User: Which surface of the target does this nanobody cover? The target is an XRE family transcriptional regulator from Bacillota.

Target sequence: MNRIHMELVQTIYDYGEYYWMIDGRPIVRYLNEAVSAGACPRLEVFGSLEGLLPAWTGELVWKAENRFIWEMVDSSEDLNVPVLVCEDDCDLSCIVIMAKIRKEPDTVYWDSLGVLSLENQDFRMEKQSGILCLEAYSDQDWEEYGDNIACEQFDSPEYRKWVSEHWDEELIRRRRNYTKPYMQREENITWICSPLWQFERKEYERMVEDYRKVYEDRMGRD

Starting nanobody: QVQLVESGGGLVQPGGSLRLSCAASGRHFAASIYNWVRQPPGKGLEWVSGIRQLNDSKTYADSVEGRFTIIRDNDKKMVYLQMTSLKTEDTAVYYCAKGGIFYFFAGRGYEGQGTQVTVSS

The two are predicted to dock like this:
């Protein structure tokens, strides 16, 4: 059984942040070792990974993306889940490191760590996934905007007004309807290493609760 | 934290050319998406062009396709907008923005002061 816990670590930027420690080593060390061994030449061009931002601590710029990530962390399904993001942008638009997580009754597996390819994203499909997602529209949204959902009106003044006034809601709709399935397709992830880590379920859940306390505290500050 | 500084704007005659520059900071320049957005006088923001990671994909608004070229130089951490065949309707403040296209429509996503382009006789 591998060991996992959350630990407050001073970053290379001289501030503290909470990182996964796996068998006593920071998660980023495993990534850097694999990249140094040539696992993903593309990542070498991106620069050092040591300063990446943990995705579970509530510090992404968009509150909707923090909530979206926690929907995946809390899921009982086997999912590819973001764990680290680009510290320059602090959102899902740059570097996104994914963990392939499987949950069994007594054991949680982190099979692989990989980088999400943003190159295959389709802007038009993403844009449509927010406005056109019927499950996300309230009855009032339907009354006000239902006739303006047609694809030919994507740049309409009404569409722009809606996006401006409902960006947080629009963004989480897009993440649920477009981004989550995108993250689950294997062709959209370049796997960097496959450590096949096995964690005792109770220890893993304690680690998740430690992150949840940090997340909930940070989301409530505003 | 200052991330984006635009430059290269100016006064130009119709049919002229101009190259806008955007200096970006940060450790992961090559991993980012960049866009050019403009605001014509008395109008709202208009998306102009975007470039994805590692120069893999470039996109343009219909009004500028064939006339404008977005360029990324990962070594210099620079994004450029090469504009040719300029028209009076291209007159605007041009902003460089980092990240996805759609938060510009939410009233956020441009972070520099912009650079003025004026096309007139």
């Amino acid at each position: 059984m591998n060991r996992i816990h959350m630990e407050l670590v001073q970053t290379i930027y001289d501030y503290g942040e909470y990182y996964w420690m796996i068998d006593g080593r920071p998660i980023v060390r495993y990534l850097n070792e694999a990249v140094s061994a040539g696992a993903c030449p593309r990542l070498e061009v991106f620069g050092s990974l040591e300063g990446l931002l943990p995705a579970w601590t509530g510090e992404l710029v968009w509150k909707a993306e923090n909530r979206f990530i926690w929907e995946m962390v809390d899921s009982s399904e086997d999912l590819n889940v973001p764990v680290l993001v680009c510290e320059d942008d602090c959102d899902l638009s740059c570097i996104v490191i994914m963990a392939k997580i499987r949950k069994e009754p007594d054991t949680v597996y982190w099979d692989s760590l990989g980088v999400l390819s943003l190159e295959n994203q389709d802007f038009r499909m993403e844009k449509q996934s927010g406005i056109l997602c019927l499950e996300a529209y309230s009855d009032q949204d339907w009354e006000e905007y239902g006739d303006n959902i047609a694809c030919e009106q994507f740049d309409s003044p009404e569409y722009r007004k809606w996006v401006s006034e409902h960006w947080d809601e629009e963004l989480i709709r897009r993440r649920r309807n477009y981004t989550k399935p995108y993250m689950q397709r294997e062709e959209n992830i370049t796997w960097i290493c496959s450590p096949l880590w096995q964690f005792e379920r109770k220890e893993y859940e304690r680690m998740v609760e430690d992150y949840r306390k940090v997340y909930e505290d940070r989301m409530g500050r505003d | 934290q200052v991330q984006l500084v635009e430059s290269g704007g100016g006064l130009v005659q119709p049919g002229g050319s101009l190259r806008l520059s955007c200096a970006a900071s940060g450790r992961h320049f090559a991993a980012s998406i960049y866009n050019w957005v403009r605001q014509p006088p008395g109008k709202g923001l208009e998306w102009v062009s975007g470039i994805r990671q590692l120069n893999d994909s470039k996109t343009y608004a219909d009004s500028v396709e064939g006339r404008f070229t977005i360029i990324r130089d990962n070594d210099k951490k620079m994004v450029y907008l090469q504009m040719t065949s300029l028209k009076t309707e291209d007159t605007a403040v041009y902003y460089c923005a980092k990240g996805g296209i759609f938060y510009f429509f939410a009233g956020r996503g441009y972070e520099g002061q912009g650079t003025q382009v004026t096309v007139s006789s």

Advisor: It covers the target's acidic loop from C86 to I95, flanked by F46, the stretch from L118 to F123, and the tryptophans W62 and W167. All structures and binding outcomes here are computed predictions, not measurements. Numbering runs sequentially along each chain and follows no antibody scheme.

User: Tighter or looser binding after A31E?

Advisor: Looser, by prediction. Binder A31 rests against target F46 and I95, and with glutamate the nanobody has no reliable placement. A longer, charged side chain probably suits this hydrophobic spot poorly. The starting design remains the running best.

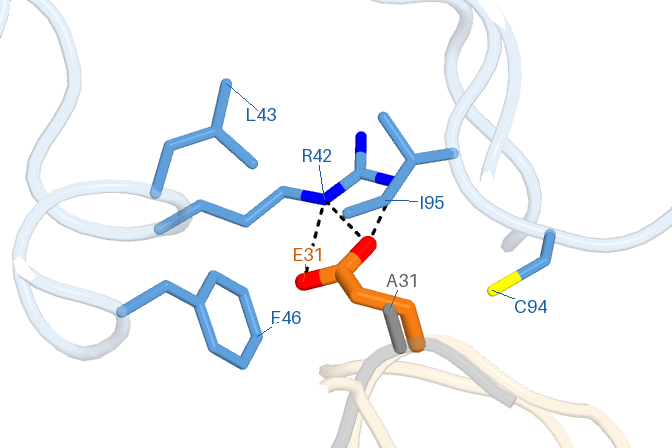
A31E near target F46 and I95, with the old side chain gray, the new one orange and target residues blue. The close-ups each come from a single predicted structure, whose polar contacts are dashed; the description keeps to bonds found in a majority of the models.

User: Does Q53M make the binder stickier to the target?

Advisor: No, it is predicted to be less sticky. Binder Q53 hydrogen-bonds to the backbone of target C94 and touches target L118. Methionine cannot donate such a bond, which may be why the variant's position becomes uncertain. Q53 stays.

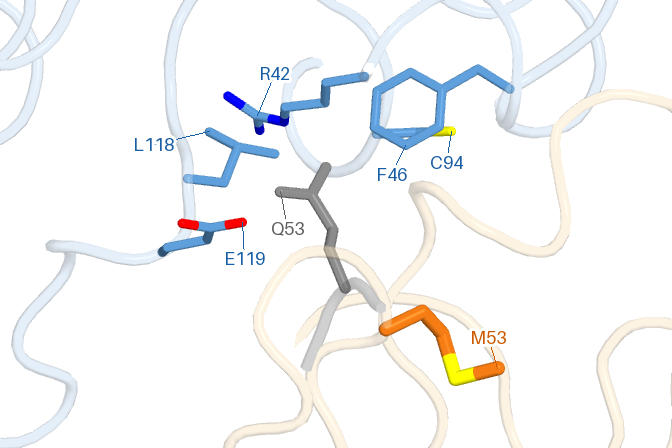
Q53M laid onto the earlier pose, near target C94 and L118.

User: Is the H28T variant a downgrade from the running best?

Advisor: Yes, a predicted downgrade. Binder H28 lies against target C86 and I95 and hydrogen-bonds to target E87 and the F46 backbone. Threonine is probably too short to span these partners, and no dependable complex emerges. H28 stays.

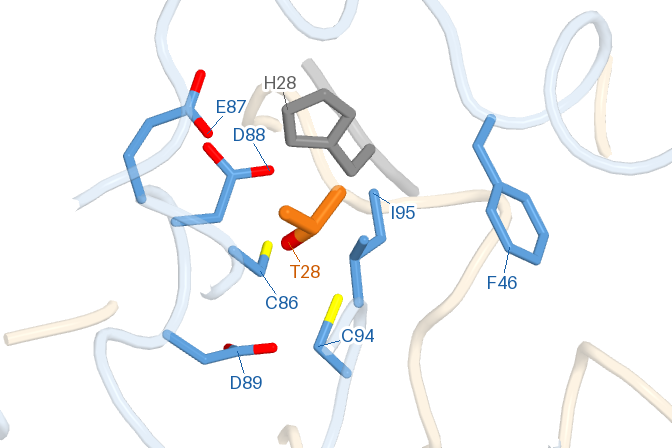
H28T laid onto the earlier pose, near target F46, C86, E87 and I95.

User: Do R52W and L54Y together improve binding?

Advisor: Yes, predicted binding improves. Binder R52 hydrogen-bonds to the target backbone at L118 and Q121, whereas tryptophan lies against target L118, E119 and F123. Binder Y54 keeps leucine's contacts with target R42 and F46 but loses V45. Elsewhere, binder A30 now meets target F46, while binder H28 loses its bond to that residue's backbone and binder D56 stops resting on target E119.

Broad aromatic rings may cover this surface better, though neither edit can be credited alone. Both carry forward.

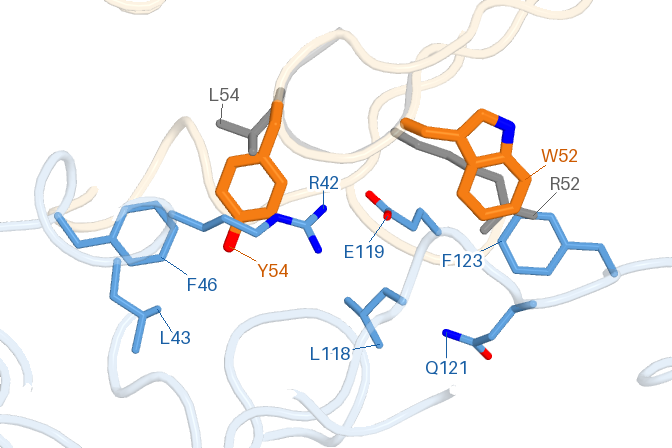
R52W and L54Y near target R42, F46, L118, E119 and F123.

User: Is binding tighter or looser with A31V?

Advisor: Far looser, as modelled. Valine could match the hydrophobic character of target F46 and I95, yet the binder finds no convincing position. Since glutamate also loses here, the likely limit is space, with room for little beyond a methyl group. A31 stays.

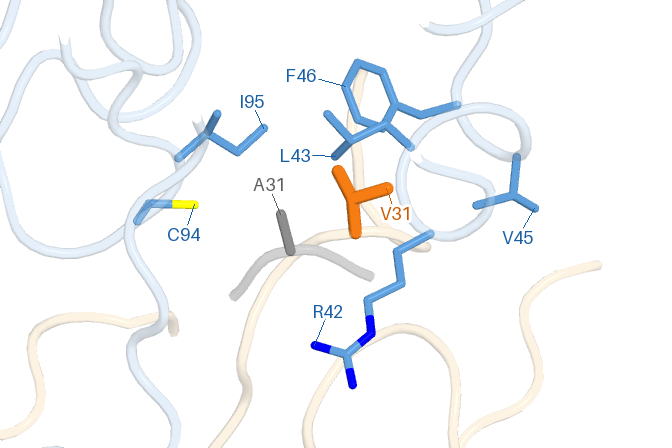
A31V near target F46, C94 and I95.

User: Does S57K make it stickier?

Advisor: Yes, stickier in the prediction. Neither serine nor lysine makes a lasting contact with the target, so the contacts do not explain the gain. S57K joins the running best.

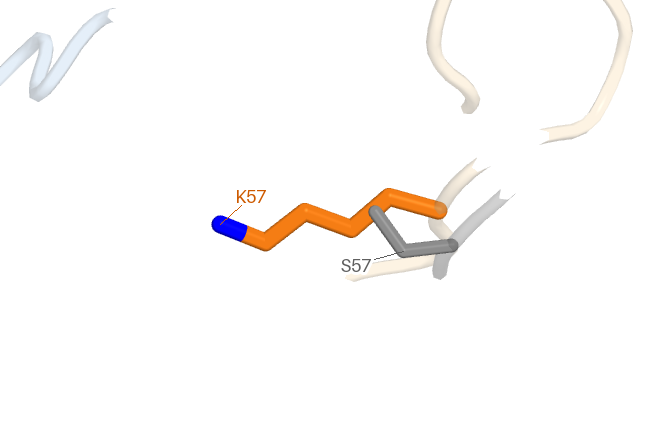
S57K, with no target residue close enough to be drawn.

User: Should F102E count as a downgrade?

Advisor: No, a predicted upgrade. In the running best, binder F102 touches target F123. Glutamate instead lies against target W167 and forms a salt bridge with target R175. That pairing plausibly outweighs the repulsion from nearby target E126. F102E carries forward.

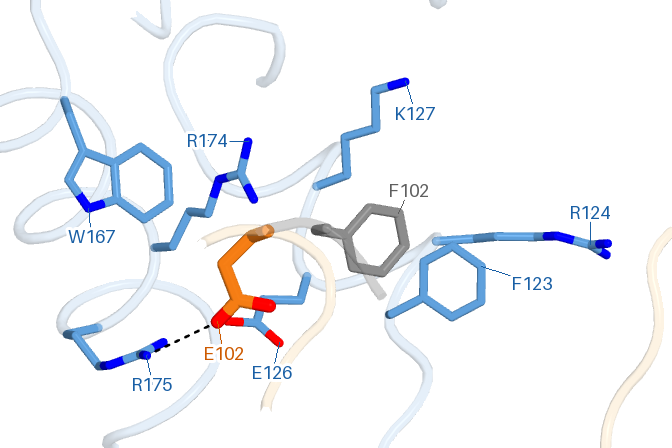
F102E near target F123, E126, W167, R174 and R175.

User: Does K58T combined with E102F improve binding?

Advisor: No, it makes predicted binding worse. Binder position 58 has no persistent target contact with either residue. The restored phenylalanine touches target F123, K127, W167 and R174 but gives up the salt bridge. That fits a preference for negative charge at binder position 102, although K58T may contribute to the loss. Neither edit is kept.

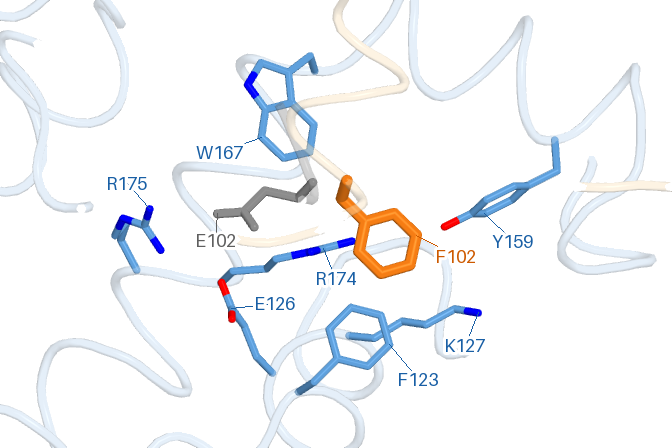
E102F near target F123, K127, W167, R174 and R175.

User: Tighter or looser after D56G?

Advisor: Looser, by prediction. Binder D56 forms a salt bridge with target R42, despite sitting near the like charge of target E119. Glycine holds no contact there. Binder R27 also loses its bond to the target S48 backbone, and binder H28 its contact with target L52. Both the missing charge and a more flexible loop could be responsible. D56 stays.

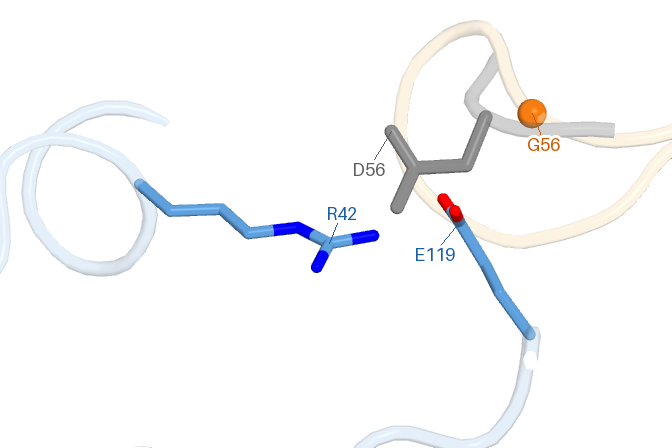
D56G near target R42 and E119.

User: Is the binder stickier with S32P?

Advisor: No, it is predicted to be far less sticky. Binder S32 only grazes target D89, S93 and C94, yet proline leaves the complex without a reliable arrangement. Proline restricts the backbone and removes its amide hydrogen, so it may distort the binder loop carrying H28 and A31. S32 stays.

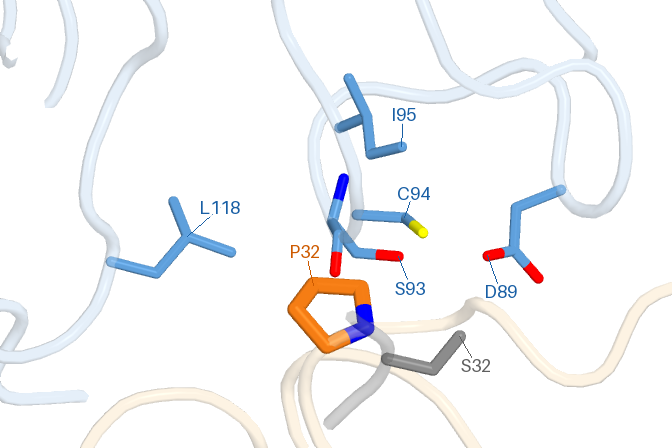
S32P laid onto the earlier pose, near target D89, S93 and C94.

User: Is the Y110N variant a step down from the running best?

Advisor: No, essentially a lateral move in the prediction. Binder Y110 brushes target V61 and D89, and asparagine brushes only D89. The ring apparently contributes little at this edge of the interface. The running best keeps Y110.

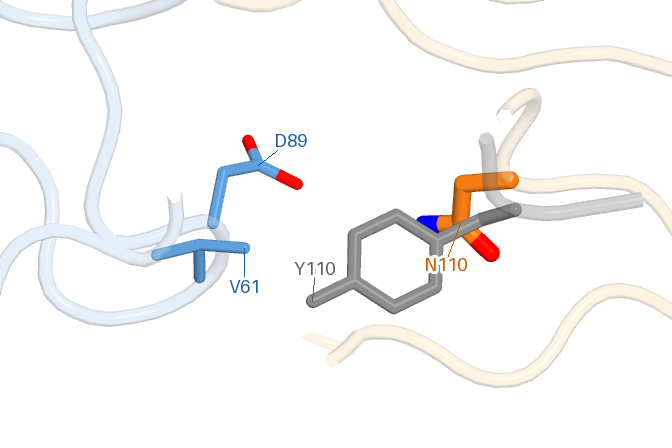
Y110N near target V61 and D89.

User: Does K98Q improve binding to the target?

Advisor: No, computed binding is worse. Binder K98 forms a salt bridge with target D89. Glutamine still reaches it but offers a neutral hydrogen bond, probably a poorer match for this acidic loop. Binder R27 also loses bonds to the target backbone at S48 and E50, and binder H28 loses touch with target L52. K98 stays.

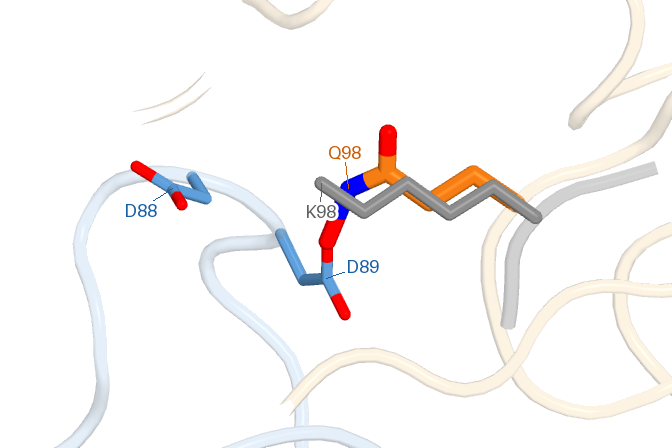
K98Q near target D88 and D89.

User: Does S32D leave binding tighter or looser?

Advisor: Looser, as modelled. Where serine makes only light contact, aspartate puts a negative charge beside target D89, and binder R27 loses its bond to the target E50 backbone. Repulsion is the likely cost. Together with the proline result, this suggests that even a lightly engaged position can be selective. S32 stays.

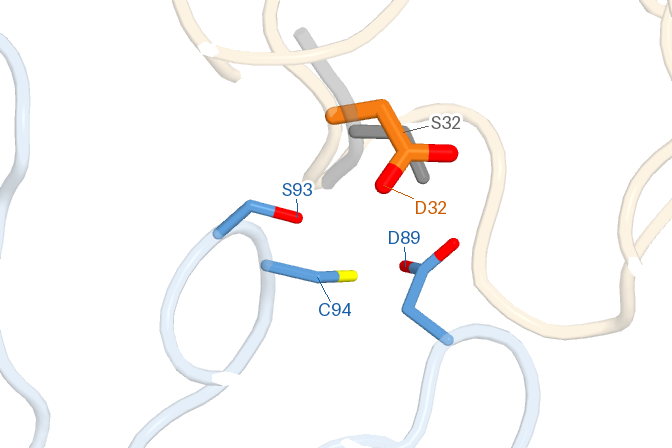
S32D near target D89, S93 and C94.

User: Does I33L make the nanobody stickier?

Advisor: No, less sticky by prediction. Binder I33 sits against target L118, while leucine merely skims target S93 and F123. There are gains elsewhere: binder E102 hydrogen-bonds to target Y159, and binder R108 touches target V61 and pairs with target D91. These apparently do not make up for the fit that isoleucine's branching provides. I33 stays.

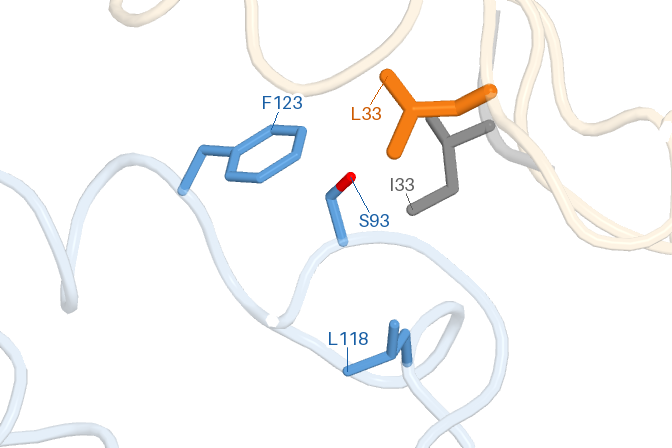
I33L near target S93, L118 and F123.

User: Should G100Y be considered a downgrade?

Advisor: No, a predicted upgrade. Binder G100 scarcely reaches target S93. Tyrosine lies against target L92, S93 and Q121, and hydrogen-bonds to Q121 and the L92 backbone. Binder R108 also gains a salt bridge with target D91 and a bond to the target D89 backbone. Tyrosine seems to fill unused space while satisfying the polar groups around it. G100Y is kept.

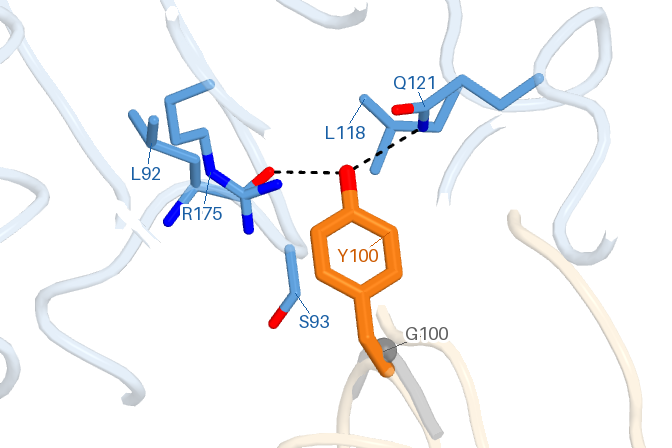
G100Y near target L92, S93 and Q121.

User: Which design is best overall?

Advisor: The one carrying R52W, L54Y, S57K, G100Y and F102E. It is predicted to bind far better than the start, with a confidently modelled interface.

Final sequence: QVQLVESGGGLVQPGGSLRLSCAASGRHFAASIYNWVRQPPGKGLEWVSGIWQYNDKKTYADSVEGRFTIIRDNDKKMVYLQMTSLKTEDTAVYYCAKGYIEYFFAGRGYEGQGTQVTVSS

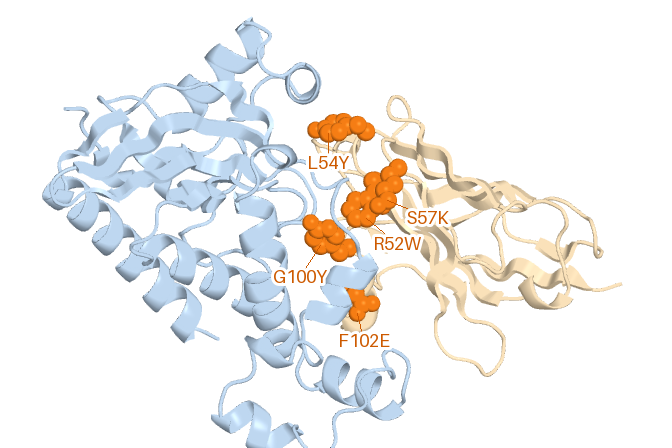
The whole final complex, with the target pale blue, the binder pale orange and side chains that differ from the start as orange spheres.

User: What does this target want from a binder?

Advisor: The predictions favor positive charge facing the target's acidic loop, where binder R27, K98 and R108 pair with target E87, D89 and D91, respectively. They favor acids opposite the target's arginines: binder D56 at R42, and binder E102 near R174 and R175, pairing with R174 in the final design.

Around target F46, C94 and I95, they favor a close fit, with a small alanine at binder position 31 and hydrogen bonds from binder H28 and Q53. Isoleucine at binder position 33 suits target L118. Aromatic rings do well nearby: binder Y100 against target L92 and Q121, and, judged only as a pair, binder W52 and Y54 over target L118 and F46. Binder K57 is favored without an evident contact.

The predictions argue against enlarging binder position 31, placing proline or aspartate at 32, moving the side-chain branch at 33, or giving up the hydrogen bonds at 28 and 53 or the salt bridges at 56 and 98.